The target was an isochorismatase-like domain-containing protein from Gammaproteobacteria, and the starting design was a 76-residue minibinder.

Target sequence, possibly one domain of the full protein: MMAVPRVVMVIDMQNGVFATPRFDREGRVARINQLMAGAEQVIIIQHTEPGGLEEDSPGFAFLPELNVPQNALRVTKTACDAFYRTPLEALLRERHIDAFVVCGCASDYCVDTTIKQAASRGFQLTIARDAHTTADRSAATAPVLIDHYNAVWSTLTVPDNPLRVVATDDILRAWQAN

Starting binder sequence: PSDEEERELYEELLREIRAAREGFDAEAFIRRFRGIDPEEFQMEERVLNRILRELRDPELRAIALVMRFYLRIQFI

The two are predicted to dock like this:
């Protein structure tokens, strides 16, 4: 097993985001909690917008079953791309974080957009294949979308920096073996 | 989408917003937008933004913001 960095980015696991049903919330949250507990550094991304995700609102807050560590670094975003008009890249570079695990919501929007932006900026990514989720869409169910996006990321052309798509249990085992 | 479709949607959404003042039910908005088609999303968002530009009543504006929020979280 190739080395997997002990840094995890958790995207948009917020009350307001989960107001619409998301596939396997219990399982995703459980696996995200395992990743956060095993990580040396957690980066929390939270989306803000009027009507349900204001920064001081219950909607903005983390899901109650998330166990976010006190030392987590927090970034607030207004776009699907977590780098868009945020200090995220500067924060990562300042701390010499060149690689991290990605999980969160939603697979086909904020998670996908942020993955692709990070990859293009030179970050080495591992996607926890079973720790991201989404909602049913008109064209496809959430499980189909999750499987499809895992396939997209595992085959994405990023010269000299291919993405890795790995089960949460394999990430945790790799962290324990090192 | 035609101008007539958007006018009909405008009046429909306004009726729903006004009705929600009498008994707000977040589940109704969630059901309305769940699985929404992308072209319908674009029209609904455009019409809600127009309502928000034109609507004066603060209570109705707050409800319209909540409705728009439930539309937009589909694609976050």
């Amino acid at each position: 097993m190739m080395a997997v960095p002990r840094v995890v980015m958790v995207i948009d696991m917020q009350n307001g985001v989960f107001a619409t049903p998301r596939f396997d919330r219990e399982g995703r949250v459980a696996r995200i909690n395992q990743l956060m507990a095993g990580a040396e550094q957690v980066i929390i991304i939270q989306h803000t917008e009027p009507g349900g995700l204001e920064e001081d609102s219950p909607g903005f807050a983390f899901l109650p079953e998330l166990n976010v560590p006190q030392n987590a670094l927090r970034v607030t975003k207004t776009a699907c791309d977590a780098f868009y008009r945020t200090p995220l890249e500067a924060l990562l570079r300042e701390r010499h974080i060149d690689a991290f695990v990605v999980c969160g919501c939603a697979s086909d929007y904020c998670v996908d957009t942020t993955i692709k932006q990070a990859a293009s900026r030179g970050f080495q990514l591992t996607i926890a294949r079973d720790a991201h989720t989404t909602a049913d869409r008109s064209a496809a169910t959430a499980p189909v979308l999750i499987d499809h996006y895992n396939a997209v990321w595992s085959t994405l052309t990023v010269p000299d920096n291919p993405l890795r798509v790995v089960a949460t249990d394999d990430i945790l085992r790799a962290w324990q073996a090192n | 989408p035609s101008d007539e479709e958007e006018r009909e949607l405008y009046e429909e959404l306004l009726r729903e917003i006004r009705a929600a003042r009498e008994g707000f039910d977040a589940e109704a908005f969630i059901r309305r937008f769940r699985g929404i088609d992308p072209e319908e999303f674009q029209m609904e968002e455009r019409v809600l933004n127009r309502i928000l530009r034109e609507l004066r009543d603060p209570e109705l504006r707050a409800i319209a913001l909540v409705m728009r929020f439930y539309l937009r979280i589909q694609f976050i």

All structures here were computed rather than measured, as was every gain, loss or lack of change in binding.

The binder met the target mainly through its fourth helix and C-terminal tail. Along the helix, L65 rested on target P50, F69 on target G16, G51, G52 and L53, and Y70 on target A19. Binder R72 formed a salt bridge with target E49, while I73 lay against target T20 and made a backbone hydrogen bond to target R22.

In the tail, Q74 made a backbone hydrogen bond to target R137, and F75 leaned on target Y109 and R137. The terminal I76 sat against target H47 and C110, its main chain hydrogen-bonded to those of target A106 and C110. This design served as the first baseline.

## Mutant 1: G35L

Binder G35, in a loop, only grazed target D136, R137 and S138. Its replacement by leucine was predicted to strengthen binding, and the mutant became the baseline. L35 settled against target D136 and R137. Leucine probably supplied packing surface that glycine lacks, since even charged residues have methylene groups for it to cover.

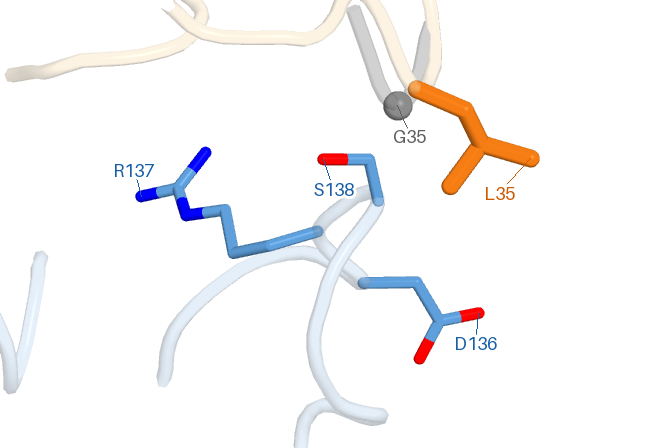
G35L beside target D136, R137 and S138, with the old residue in gray, the new side chain in orange and target residues in blue. Throughout, dashed lines are the polar contacts of just the one model drawn; a bond that most other predictions lack is treated as absent in the text.

## Mutant 2: F75L

Leucine replaced the tail residue F75, which lay on target Y109. Predicted binding weakened, so F75 stayed. L75 still reached target Y109, but neighboring I76 lost its main-chain hydrogen bond with target C110. A flat ring may seat the tail against the tyrosine better than a branched side chain does.

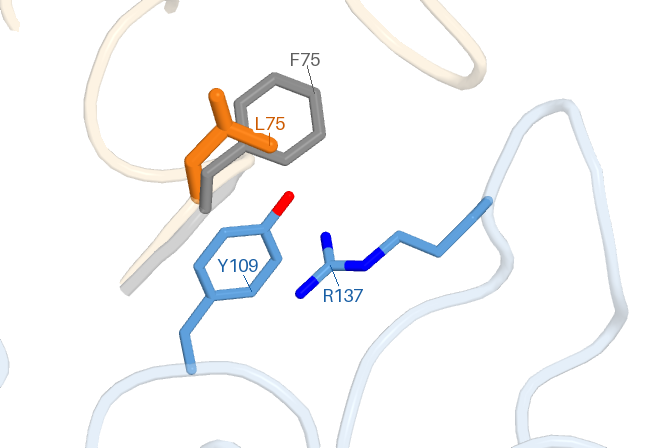
F75L with target Y109 and R137.

## Mutant 3: R34I, F69L, Y70L

Loop residue R34 contacted target P21. On the fourth helix, F69 covered target G16 and G51 through L53, and Y70 met target A19. The three replacements left predicted binding about the same and were not kept.

I34 only brushed target P21, and L70 had no lasting contact. L69 held target G51 through L53 and traded G16 for E49. The contacts of R34 and Y70 therefore seemed dispensable here, and leucine appeared hydrophobic enough to stand in at position 69.

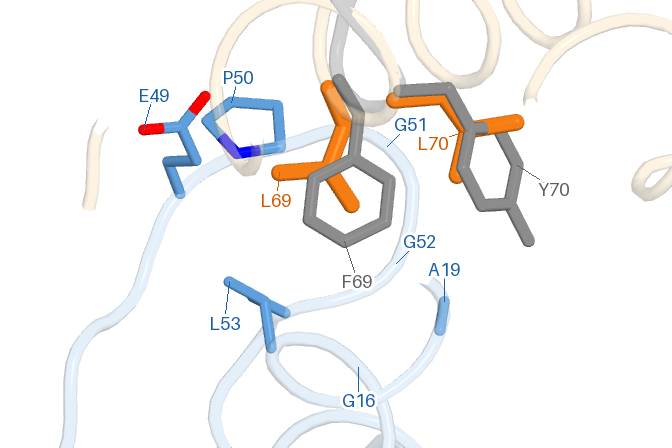
F69L and Y70L near target G16, A19 and E49 through L53.

## Mutant 4: L35E, L65F, I73V

In the baseline, L35 rested on target D136 and R137, L65 skimmed target P50 and G51, and I73 lay against target T20. This combination was predicted to weaken binding greatly and was dropped.

E35 placed a negative charge beside target D136, making repulsion a plausible contributor, although it was not tested alone. F65 pressed on target P50 and V73 added target V17, while binder R72 lost its packing against target E49.

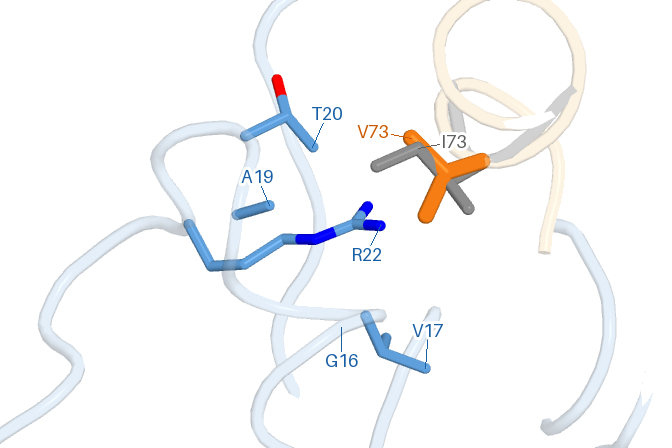
I73V among target G16, V17, A19, T20 and R22.

## Mutant 5: L35S, L65H, F69Q

Polar residues replaced L35, which met target D136 and R137, L65, at the edge of target P50 and G51, and F69, on the target's glycine-rich patch. Binding was predicted to be much weaker, and the baseline stood.

S35 and H65 made only glancing contact, and Q69 retained just target G52. Lost hydrophobic packing at positions 35 and 69 was the likely cause, though their shares could not be separated.

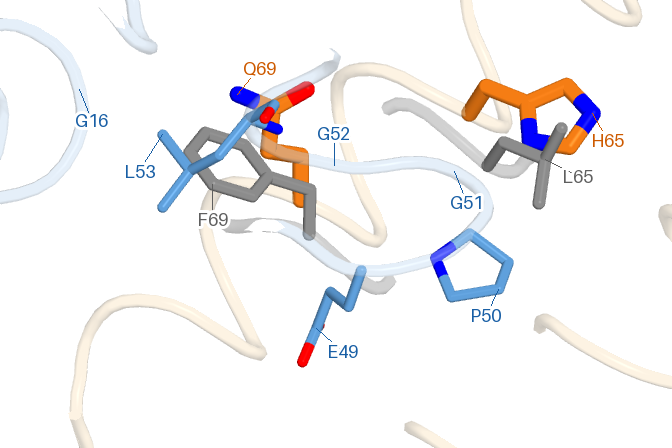
F69Q and L65H beside target G16 and E49 through L53.

## Mutant 6: I30M, I73N, I76L

Binder I30, on the second helix, lightly touched target A19, while I73 contacted target T20 and R22, and I76 sat against target H47 and C110. The prediction showed essentially no change in binding, and the mutant was set aside.

M30 remained peripheral. N73 hydrogen-bonded to target T20, L76 preserved the terminal contacts, and Q74 gained contacts with target T20 and R22. These new interactions may have offset the packing lost with I73.

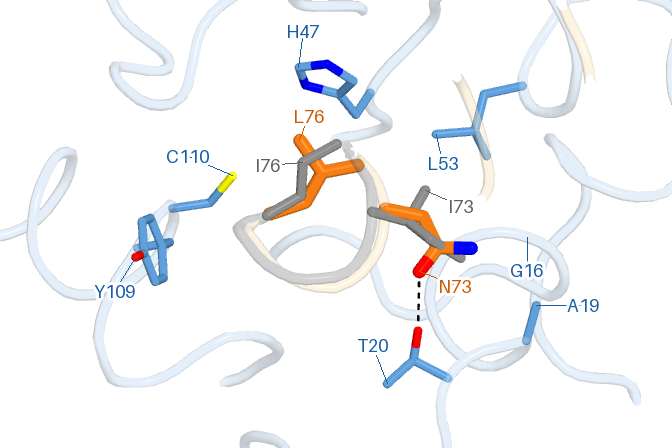
I76L and I73N with target T20, H47, Y109, C110 and nearby residues.

## Mutant 7: I36S, F69Y, F75S

Loop residue I36 scarcely reached target S138, F69 covered the glycine-rich patch, and F75 lay on target Y109. Together, the replacements were predicted to weaken binding sharply, and none was retained.

S36 made a backbone hydrogen bond to target S138, Y69 added a bond to the backbone of target G16, and S75 still touched target Y109. However, L35 came away from target D136 and R137. The new hydrogen bonds apparently could not make up for that loss and the removal of the ring at 75.

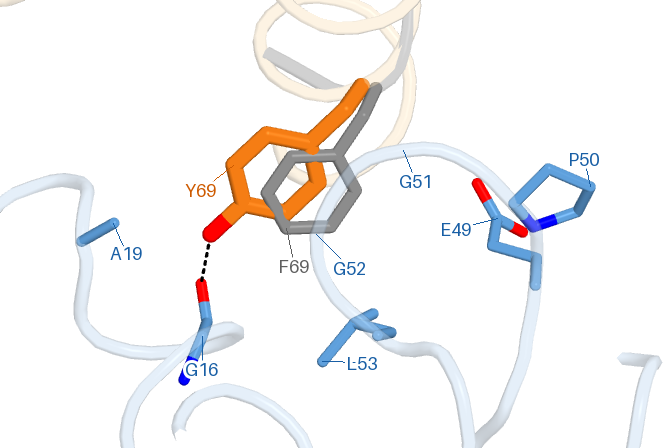
F69Y beside target G16, A19 and E49 through L53.

## Mutant 8: I30M

Methionine replaced I30, which grazed target A19, with no accompanying change. Predicted binding held about level, and isoleucine stayed. M30 brushed target A19, T20 and P21 without settling on them, suggesting that its extra reach added little at the rim of the interface.

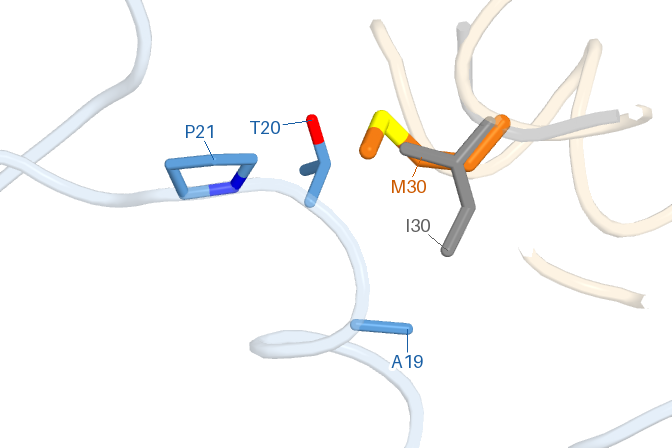
I30M near target A19, T20 and P21.

## Mutant 9: I30V, I36F, F75L

Binder I30 and I36 had faint contacts with target A19 and S138, respectively, and F75 rested on target Y109. The mutant was predicted to weaken binding and was discarded.

V30 stayed marginal, and L75 kept target Y109. F36 lay against target R137 and hydrogen-bonded to target S138 through the backbone, but L35 lost its hold on that arginine, so the loop may merely have traded contacts. F75L, already unfavorable alone, could account for the decline.

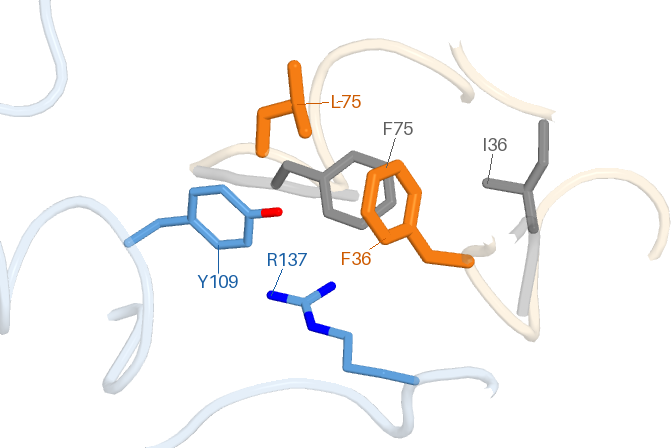
F75L and I36F with target Y109 and R137.

## Mutant 10: L35H

Histidine took the place of L35, which lay across target D136 and R137. Weaker binding was predicted, so leucine remained. H35 kept target D136 but lost R137. The rigid, polar ring probably fitted the arginine's aliphatic stem less well than leucine did.

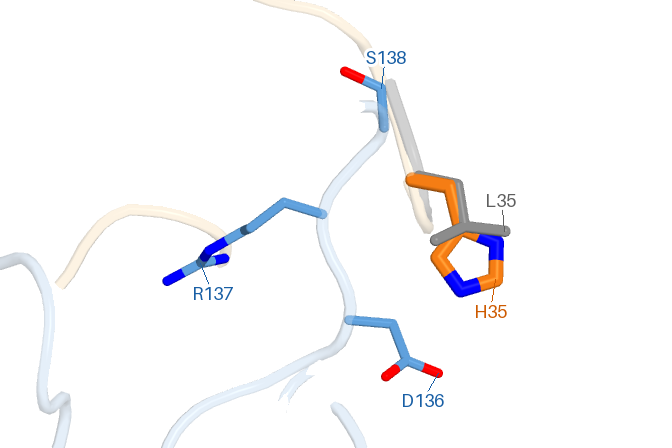
L35H beside target D136, R137 and S138.

## Mutant 11: D37T, V66K, I73V

Loop residue D37 skimmed target S138. On the fourth helix, V66 met target G51, and I73 contacted target T20 and R22. These replacements were predicted to strengthen binding, and all three joined G35L in the baseline.

T37 and K66 had the same contacts as their predecessors, while V73 shifted its packing to target V17 and kept the bond to target R22. Removing a negative charge near target D136 may have helped, as may the nonpolar pairing of valines. No replacement was isolated, however, and I73V had also been part of the unfavorable mutant 4.

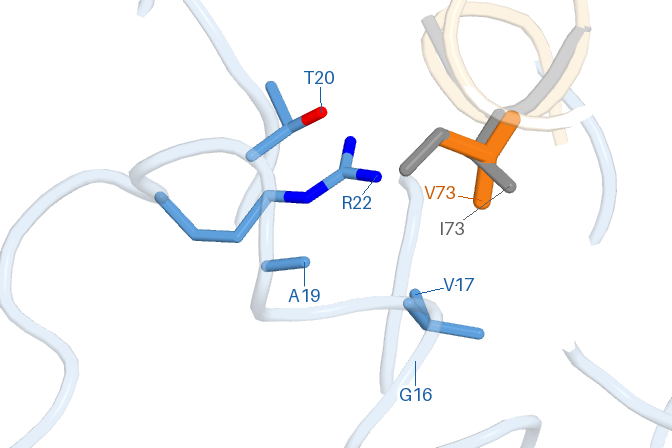
I73V with target G16, V17, A19, T20 and R22.

## Mutant 12: F69N

Asparagine replaced F69, whose ring spanned target G16, G51, G52 and L53. Against the new baseline, predicted binding weakened, and F69 was retained. N69 hydrogen-bonded to target E49 but covered only G51 of the original patch. Glycines leave the backbone exposed, and a broad nonpolar side chain probably covers such a surface better than a short amide.

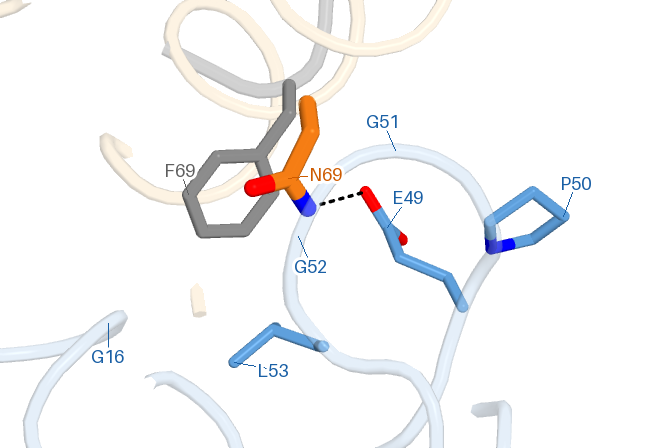
F69N near target G16 and E49 through L53.

## Mutant 13: F75H

Binder F75, now touching both target Y109 and R137, was changed to histidine. The predicted effect on binding was roughly neutral, and the baseline did not change. H75 kept target Y109 but let go of R137. Since leucine had been unfavorable here, a flat aromatic shape seemed to matter more than hydrophobicity.

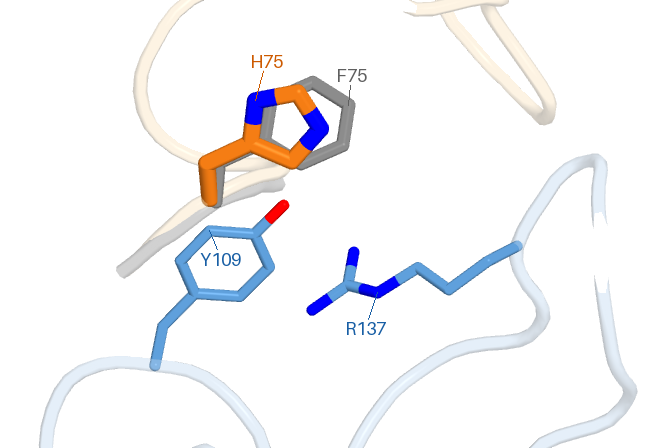
F75H with target Y109 and R137.

## Mutant 14: L35K, R72K, I76H

Binder L35 rested on target D136 and R137, R72 was salt-bridged to target E49, and I76 sat against target H47 and C110. Replacing all three was predicted to weaken binding, and the mutant was not adopted.

K35 kept the loop's contacts, and H76 added hydrogen bonds to target H47 and E49, but K72 lost the salt bridge. That loss may have contributed, along with the cost of stripping water from the polar groups at 35 and 76.

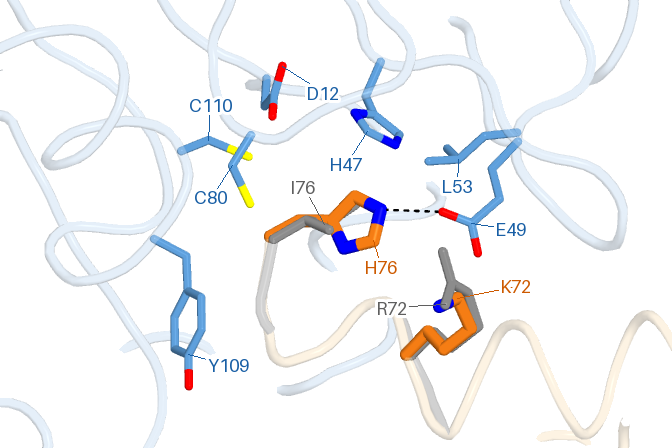
I76H and R72K among target D12, H47, E49, C110 and nearby residues.

## Mutant 15: L65Y, V73W, I76W

Large aromatics replaced L65, which brushed target P50 and G51, V73, which met target V17, and I76, which engaged target H47, A106 and C110. A large weakening of binding was predicted, leaving the baseline in place.

Y65 lay on target P50, and W73 spread across target V17, H47 and L53. W76 moved to target Y109, giving up the original packing and main-chain hydrogen bonds. Two tryptophans were probably too bulky for the site and displaced the terminus.

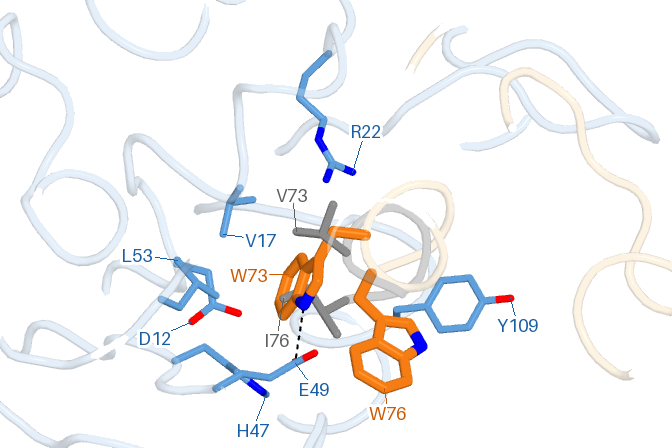
V73W and I76W with target V17, H47, E49, L53, Y109 and nearby residues.

## Mutant 16: K66V, R72K, Q74A

Binder K66 touched target G51, R72 both lay against and paired with target E49, and Q74 made a backbone hydrogen bond to target R137. Binding was predicted to weaken, so the replacements were not carried forward.

V66 and A74 preserved their positions' contacts. K72 kept the salt bridge but lost the packing, hinting that arginine's broad guanidinium group offered more than charge. The other two replacements could also have contributed.

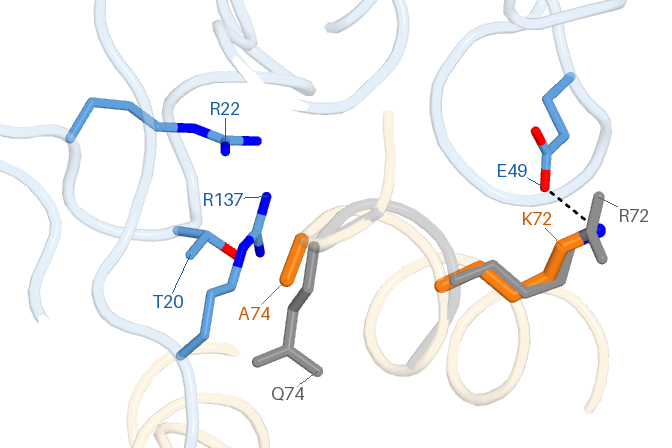
Q74A and R72K beside target T20, R22, E49 and R137.

## The final design

The best design was mutant 11, which carried G35L, D37T, V66K and I73V. It was predicted to bind far more strongly than the start, and its interface was modelled with confidence. In that model, binder I30 also rested on target A19, and binder R34 formed a salt bridge with target D136.

Final binder sequence: PSDEEERELYEELLREIRAAREGFDAEAFIRRFRLITPEEFQMEERVLNRILRELRDPELRAIALKMRFYLRVQFI

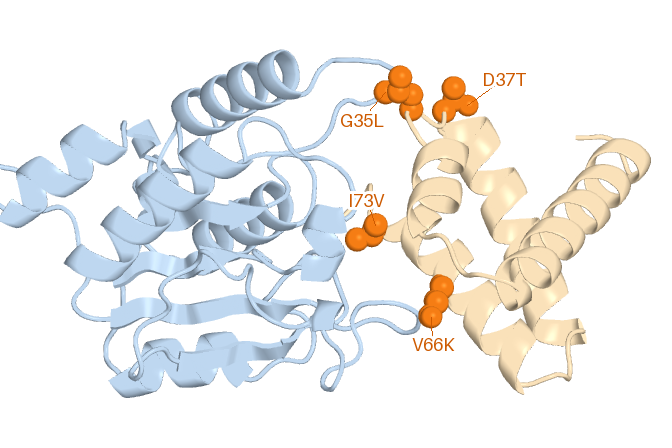
The whole final complex, with the target in pale blue, the binder in pale orange and side chains that differ from the start as orange spheres.

## What the target wants from a binder

The predictions favored an interface carried by binder positions 35, 69 and 72 through 76. Single replacements gave the clearest guidance: leucine at 35 against target D136 and R137, a sizeable nonpolar side chain at 69 over the glycine-rich patch, and an aromatic ring at 75 beside target Y109.

Combined replacements suggested, less certainly, arginine at 72 for target E49, a compact residue at 73, and isoleucine or leucine at 76 with its main chain bonded to target A106 and C110. Binder T37, K66 and V73 were favored as a set, while position 74 made its contact through a backbone hydrogen bond.

The predictions argued against polar or charged residues at 35, amides at 69, loss of the ring at 75, and paired tryptophans at 73 and 76. Mutants that gained hydrogen bonds while giving up packing generally fared worse.